# Shaping a minibinder against bacterial GlcG

Our target is GlcG, a bacterial protein, and our binder is a helical miniprotein of 80 residues.

Here is the target sequence: MTELTLAKANAIIATAFELGGKSNFKPLGIAVLDAGGHLLAFQRQDGSPFIRAEVASGKAYGALAVGSSSRALGVAAVERPHFFQGLSAVSGGKIVPVPGGVLIRNKDGAVLGAVGISGDTSDNDELAAMAGIESAGFVAKV

And here is the starting binder: MTKAEKIEQFMAYFKVLEETQSPDSVQALAKFFGRNLGDNERARRLVLRYLWAIFESEDRARIIALIREAAREVREALEQ

A model of the two together, with the target as the first chain:
Amino acid sequence: MTELTLAKANAIIATAFELGGKSNFKPLGIAVLDAGGHLLAFQRQDGSPFIRAEVASGKAYGALAVGSSSRALGVAAVERPHFFQGLSAVSGGKIVPVPGGVLIRNKDGAVLGAVGISGDTSDNDELAAMAGIESAGFVAKV
Amino acid sequence: MTKAEKIEQFMAYFKVLEETQSPDSVQALAKFFGRNLGDNERARRLVLRYLWAIFESEDRARIIALIREAAREVREALEQ
Repeated sequence: MTELTLAKANAIIATAFELGGKSNFKPLGIAVLDAGGHLLAFQRQDGSPFIRAEVASGKAYGALAVGSSSRALGVAAVERPHFFQGLSAVSGGKIVPVPGGVLIRNKDGAVLGAVGISGDTSDNDELAAMAGIESAGFVAKV
Repeated sequence: MTKAEKIEQFMAYFKVLEETQSPDSVQALAKFFGRNLGDNERARRLVLRYLWAIFESEDRARIIALIREAAREVREALEQ
């Protein structure tokens, strides 16, 4: 069984940065959280705002909290704003409800952690997260 | 207030939610839990996950089962 190690987390981040460079994304910040929601790794590219750590982590945390992607939280935030306000309150304001937070799963479907990316468009952040996860041998289901 | 008394306050919100299943009951529960869970991340994650599952459900019997399960799991996490 493949585990989410620091080495794997760094590989995820490296692949996401590589995709961003090839696709001319704005500078990215990338957080990898373990299954408990604790930070395992974070890197941000030169020239990016310092808030990248909080935004990227919040996308990953949101995905873990609901067992889905931060895209699904984004739908809830728009369509059911009062319900999202409740989730935000319980989380202590840690959830960022836009695409770019993606669960890291093993092949058996177990959640090992989550990737969160901030920097370019939210859709592009999500694409980079998925590429990183899959390149490291995990499953990236949105 | 004792730990046991605090836990019963948390459980009361689940009881009201089970009885009413209303947006107001969700909001009241969320406000109380957000202010009072402190650093108990296990309980926080359980509440978030169950609220999400309840939000996704359209079946009344399923929602009641989820609320009851949430109350049991969250009580256990609060007692740890």

The site is mostly helical. The target offers a hydrophobic surface that includes Ala65, Val66, Leu73, Ala76, Phe83, Leu87 and Val90, with polar Arg80, His82 and Gln85 alongside. The binder lays its third helix across this surface, while its second helix meets target His82 and Gly86.

Every structure and binding effect here is computed and would need confirming by experiment. We compare each variant with the template, meaning the best design so far.

## The third helix and its surroundings

We begin with Leu37→Val/Arg44→Ala, and per the model, binding moves sharply downward. In the template, binder Leu37 only grazes target Val90, whereas binder Arg44 rests against target Val90 and Ser91 and hydrogen-bonds to the Val90 backbone. The variant has no reliable placement on the target. Alanine's side chain cannot make that bond, so we might suspect position 44, but the swaps come as a pair.

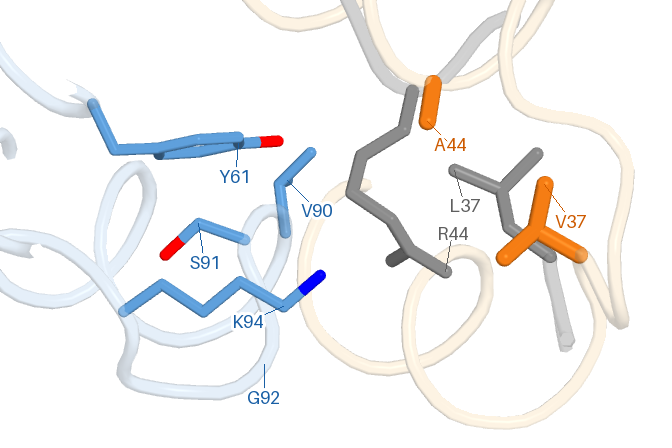
Arg44→Ala and Leu37→Val, with old side chains in gray, new ones in orange, and target residues including Val90, Ser91 and Lys94 in blue. These views use one predicted model apiece and draw its polar contacts as dashes; the discussion ignores those that don't recur across predictions.

Next is Leu48→Phe/Phe55→Val: predicted binding deteriorates greatly versus the template. Binder Leu48 nestles among target Tyr61, Ala65, Leu87, Val90 and Ser91, and binder Phe55 covers target Ala76, Arg80 and Phe83. One side chain grows and the other shrinks, and without a trustworthy complex we cannot tell how each contributes.

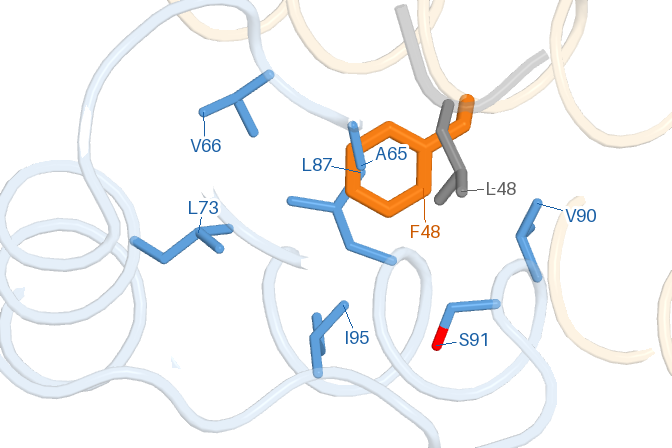
Leu48→Phe near target Ala65, Val66, Leu87 and Val90.

With Glu41→Asp/Arg44→Tyr, the binder is predicted to hold the target far less tightly. Binder Glu41 starts out in a salt bridge with target Lys94, a lysine that also lies close to the positive charge of binder Arg44. Tyrosine removes that like charge but gives up arginine's flexible hydrogen-bond donor, while aspartate shortens the acid's reach. Either could hurt, though the new geometry is uncertain.

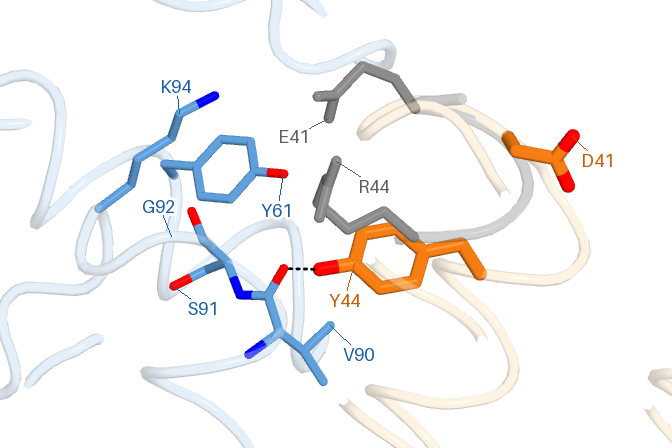
Arg44→Tyr and Glu41→Asp beside target Val90, Ser91 and Lys94.

Leu48→Tyr, on its own, is a large loss for predicted binding. Leucine's contacts around target Ala65, Leu87 and Val90 give way to a complex that cannot be placed with confidence. A plausible reading is that this largely hydrophobic hollow suits a compact side chain better than a long, rigid ring tipped with a hydroxyl.

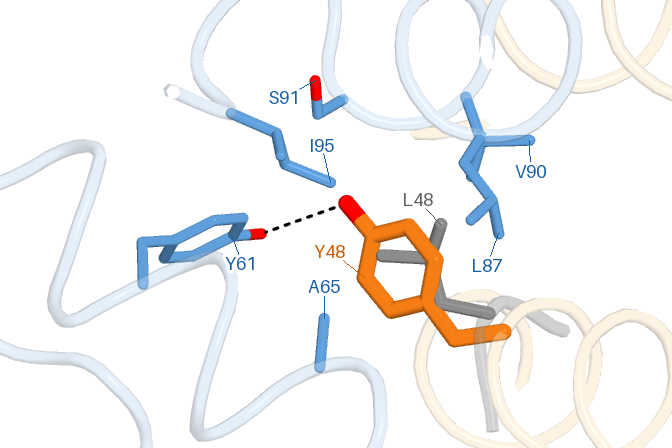
Leu48→Tyr among target Tyr61, Ala65, Leu87 and Val90.

After Glu41→Tyr/Val47→Phe, modelled binding falls steeply. The first swap removes the charge that pairs with target Lys94, and the second puts a bulky ring where a small valine touches target Val90. Lost attraction and crowding are both candidates, and we have no dependable structure to decide between them.

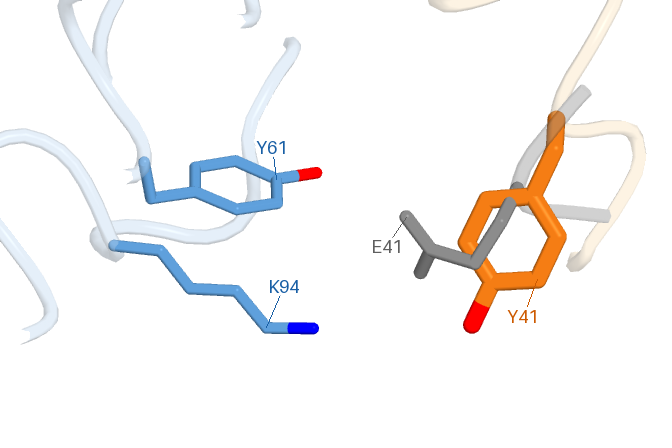
Glu41→Tyr with target Tyr61 and Lys94.

## Both helices along the target's His82 to Ser91 stretch

Now take Gln27→Met/Ala30→Ile, on the second helix: computed binding is far worse than the template's. Binder Gln27 hydrogen-bonds to the backbone of target His82, and binder Ala30 lies against target Gly86. Methionine's side chain cannot donate that bond, and isoleucine needs more room than alanine. Either may explain why the variant finds no convincing fit.

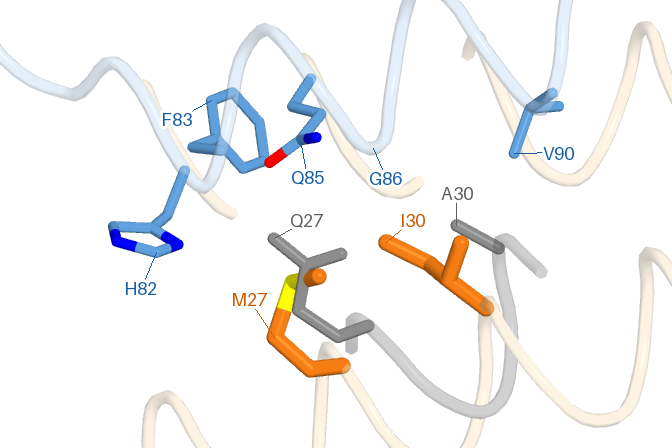
Ala30→Ile and Gln27→Met opposite target His82, Gln85 and Gly86.

With Leu48→Phe alone, the binder is expected to bind much less tightly. We saw this swap earlier with a partner, and now we learn that it is enough by itself to leave the docking uncertain. Phenylalanine has no hydroxyl, so the problem it shares with tyrosine is probably the ring's size or shape in the space leucine fills beside target Leu87 and Val90.

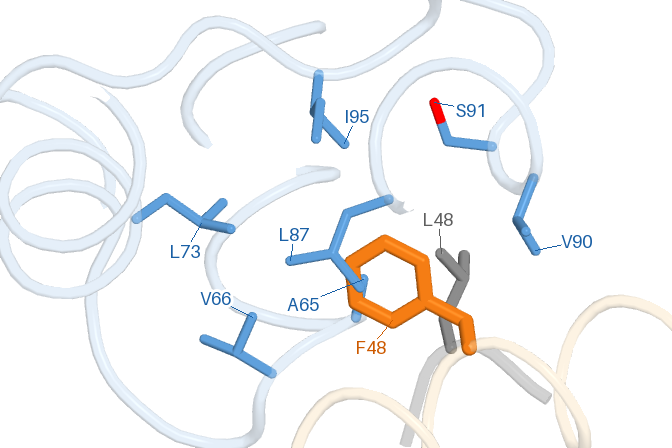
Leu48→Phe with target Ala65, Leu87, Val90 and Ile95.

Arg44→Gln/Leu48→Ile is a predicted loss, though a milder one than those so far. Both original residues touch target Val90 and Ser91, and their replacements cannot be located reliably. Glutamine can still donate hydrogen bonds but is shorter, and isoleucine keeps leucine's size but branches nearer the backbone. Similar chemistry, it seems, is not enough for this pair.

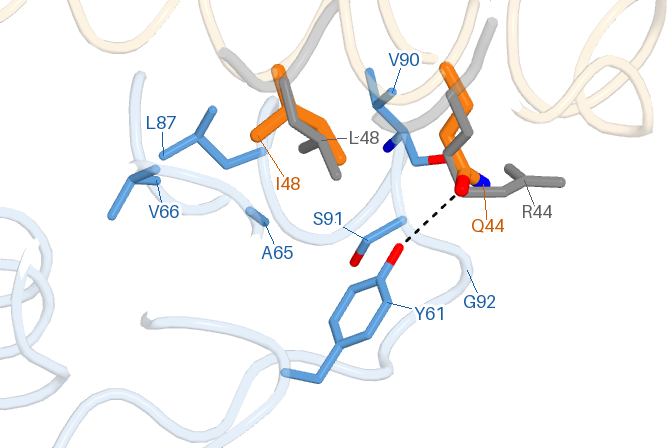
Leu48→Ile and Arg44→Gln near target Leu87, Val90 and Ser91.

For Ala30→Lys, the model moves binding a long way down. The alanine faces target Gly86, and because glycine has no side chain, the methyl group meets the target's main chain directly. Lysine yields no credible complex, which suggests that there is too little room here for a long, charged residue.

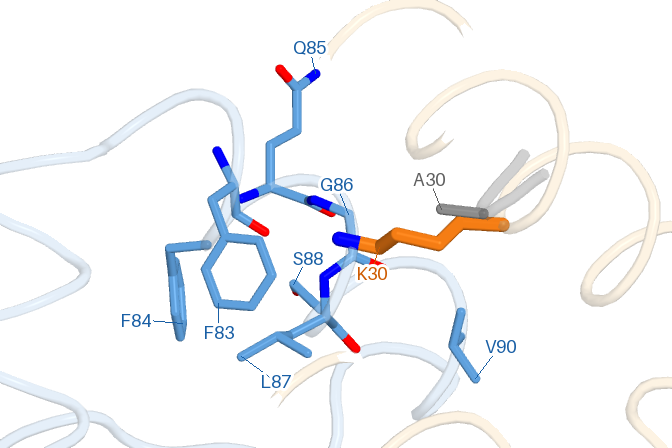
Ala30→Lys, laid onto the template's pose, near target Phe83, Gly86 and Val90.

Then comes Arg49→Val/Phe55→Pro: predicted binding deteriorates severely. Binder Arg49 only brushes target Ala65, while binder Phe55 spreads over target Ala76, Arg80 and Phe83. Proline takes away that aromatic surface and tends to disrupt helices, making it the natural suspect. Still, the new arrangement is unresolved, and valine may contribute too.

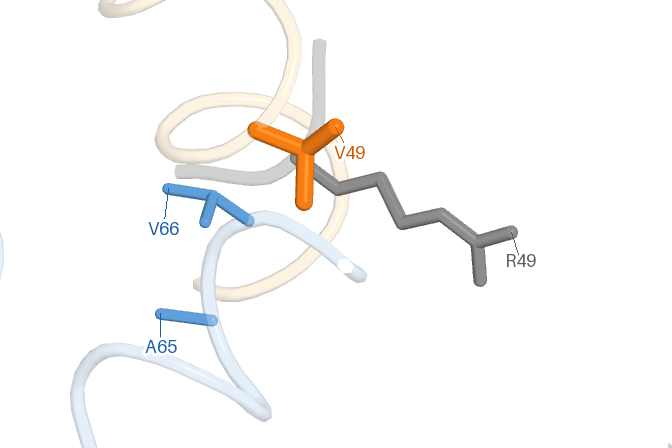
Arg49→Val, superimposed on the template's pose, beside target Ala65 and Val66.

With Ala30→Gly, the binder is predicted to grip the target far more tightly. Where alanine presses on target Gly86, glycine just skims Gly86, Ala89 and Val90. Notice what happens nearby: binder Val26 now meets target Phe83, and binder Gln27 settles against target His82 and hydrogen-bonds to Gln85, although binder Trp52 loses touch with target Phe83. Removing a methyl group apparently lets the second helix seat better. This variant becomes our template.

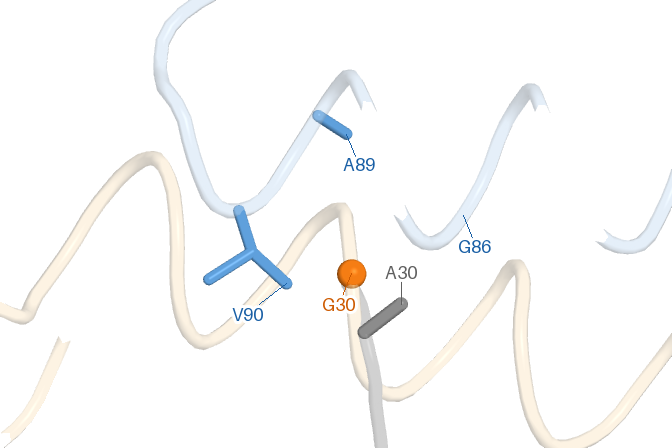
Ala30→Gly facing target Gly86, Ala89 and Val90.

## The hydrophobic face of the third helix

Val47→Leu/Phe55→Tyr is a large gain for computed binding. Binder Leu47 keeps valine's contact with target Val90, and binder Tyr55 still covers target Ala76, Arg80 and Phe83, though a backbone hydrogen bond with Arg80 goes. Farther off, binder Pro23 comes against target His82, binder Asp24 hydrogen-bonds to that histidine, and binder Gln27 leans on target Gln85. Meanwhile, binder Arg45 and Leu48 let go of target Tyr61.

This looks like a small shift of the whole binder, and we cannot credit either swap alone. Both join Gly30 in the template.

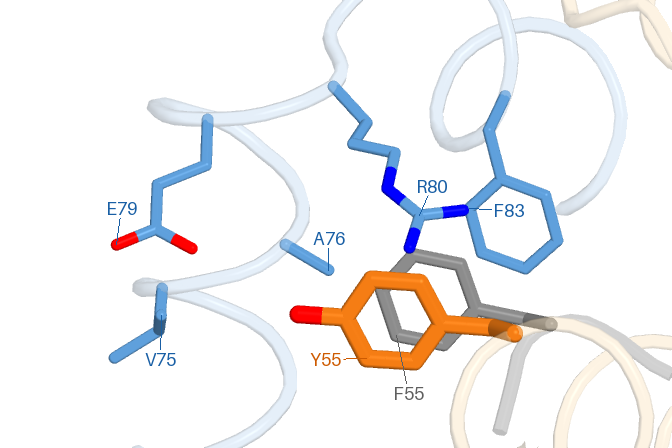
Phe55→Tyr beside target Ala76, Glu79, Arg80 and Phe83.

We return to Leu48→Phe on this template, and modelled binding moves downward. This time we can inspect the complex. The ring keeps leucine's partners and also reaches target Val66 and Ile95, while binder Ile54 meets target Phe83 and binder Tyr55 hydrogen-bonds to target Glu79. But binder Leu51 and Trp52 come away from target Phe83, and binder Arg49 from target Val66. The ring seems to make room for itself at its neighbours' expense, so leucine stays.

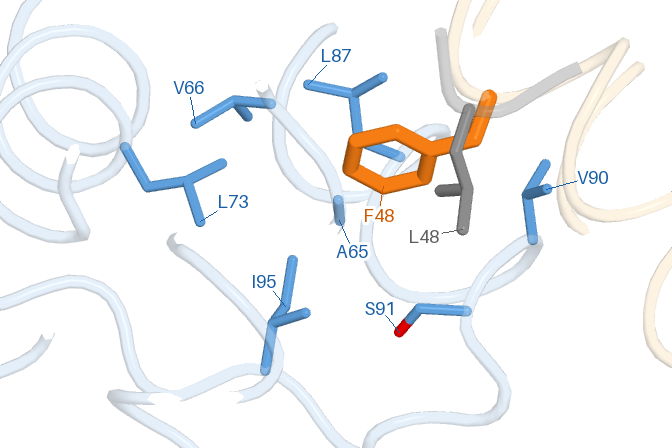
Leu48→Phe amid target Ala65, Val66, Leu87, Val90 and Ile95.

## Around the target's His82 and Val90

Consider Asp24→Ala: predicted binding holds about steady. The aspartate hydrogen-bonds to target His82, and alanine hardly reaches it. That bond may be worth little overall, as often happens when polar groups can bond to water instead. The template is unchanged.

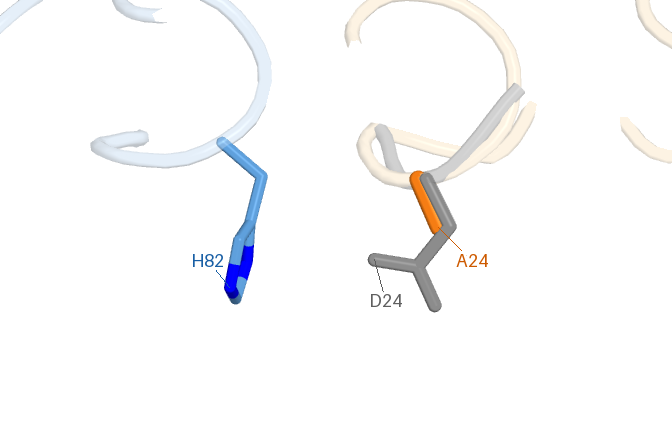
Asp24→Ala next to target His82.

With Leu47→Ile, the binder is expected to bind less tightly. Both isomers touch target Val90, so that contact does not explain the difference. The losses are on the second helix, where binder Asp24 gives up its bond to target His82 and binder Gln27 no longer lies against target His82 and Gln85. Perhaps branching close to the backbone alters how the binder sits. We keep Leu47.

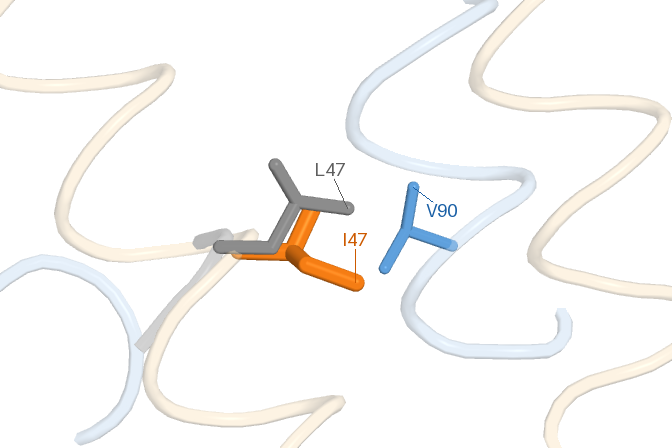
Leu47→Ile against target Val90.

Asp24→Arg is a gain for predicted binding. Arginine trades the hydrogen bond to target His82 for packing against it, and binder Pro23 now reaches target Phe83 as well. Since alanine makes little difference here, the benefit probably comes from what arginine adds, such as its long side chain, more than from removing the acid. Arg24 enters the template.

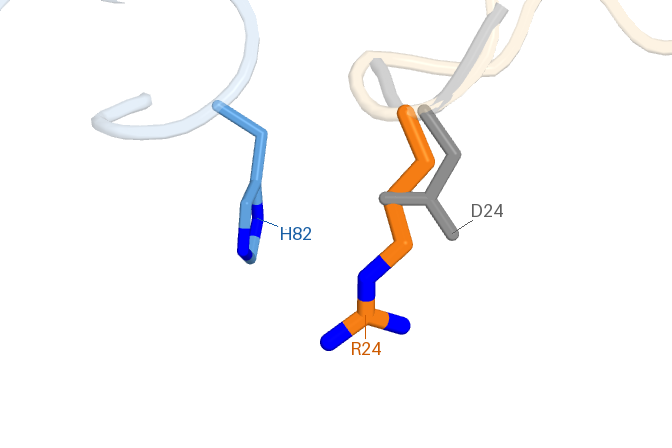
Asp24→Arg alongside target His82.

After Gly30→Met/Arg44→Asn, computed binding drops far below the template's. Binder Gly30 leaves clearance by target Gly86, and binder Arg44 now hydrogen-bonds to the backbone of both target Val90 and Ser91. Methionine may crowd the first spot, in keeping with the other large residues there, and asparagine may be too short for the second. No firm placement emerges to test either idea, and neither swap is kept.

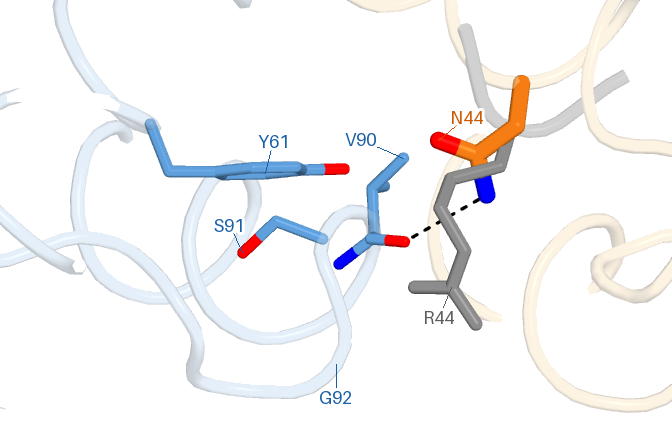
Arg44→Asn near target Tyr61, Val90, Ser91 and Gly92.

## The interface as a whole

The best design overall carries Asp24→Arg/Ala30→Gly/Val47→Leu/Phe55→Tyr. Its interface is modelled with confidence, and its predicted binding is far better than that of the starting binder.

Here is its sequence: MTKAEKIEQFMAYFKVLEETQSPRSVQALGKFFGRNLGDNERARRLLLRYLWAIYESEDRARIIALIREAAREVREALEQ

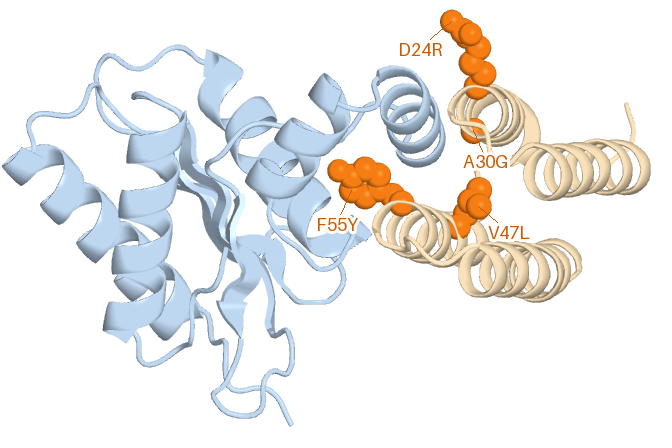
The whole final complex, with the target in pale blue, the binder in pale orange, and side chains that differ from the start as orange spheres.

So what does GlcG want from a binder? The predictions favor a hydrophobic stripe along the third helix. Binder Leu47 and Leu48 meet target Val90, binder Leu51 meets target Phe83 and Leu87, and binder Trp52 spans a broad patch including target Val66, Leu73 and Phe83. Binder Tyr55 extends the stripe with an aromatic ring by target Arg80, though its contribution is never separated from that of Leu47.

Around that stripe, the favored design uses long polar side chains. Binder Arg44, Arg45 and Arg49 all hydrogen-bond to the target's backbone, and every variant that replaces Arg44 fares worse, although always with a second swap. On the second helix, the predictions favor glycine at 30 and arginine at 24, with binder Pro23, Val26 and Gln27 engaging the target's His82, Phe83 and Gln85 patch, and binder Phe33 touching target Val90.

The predictions argue against aromatic rings at binder position 48, isoleucine in place of leucine at 47, and bulk at 30. Above all, they favor leucines that fit around target Val90, and as little side chain as possible opposite target Gly86.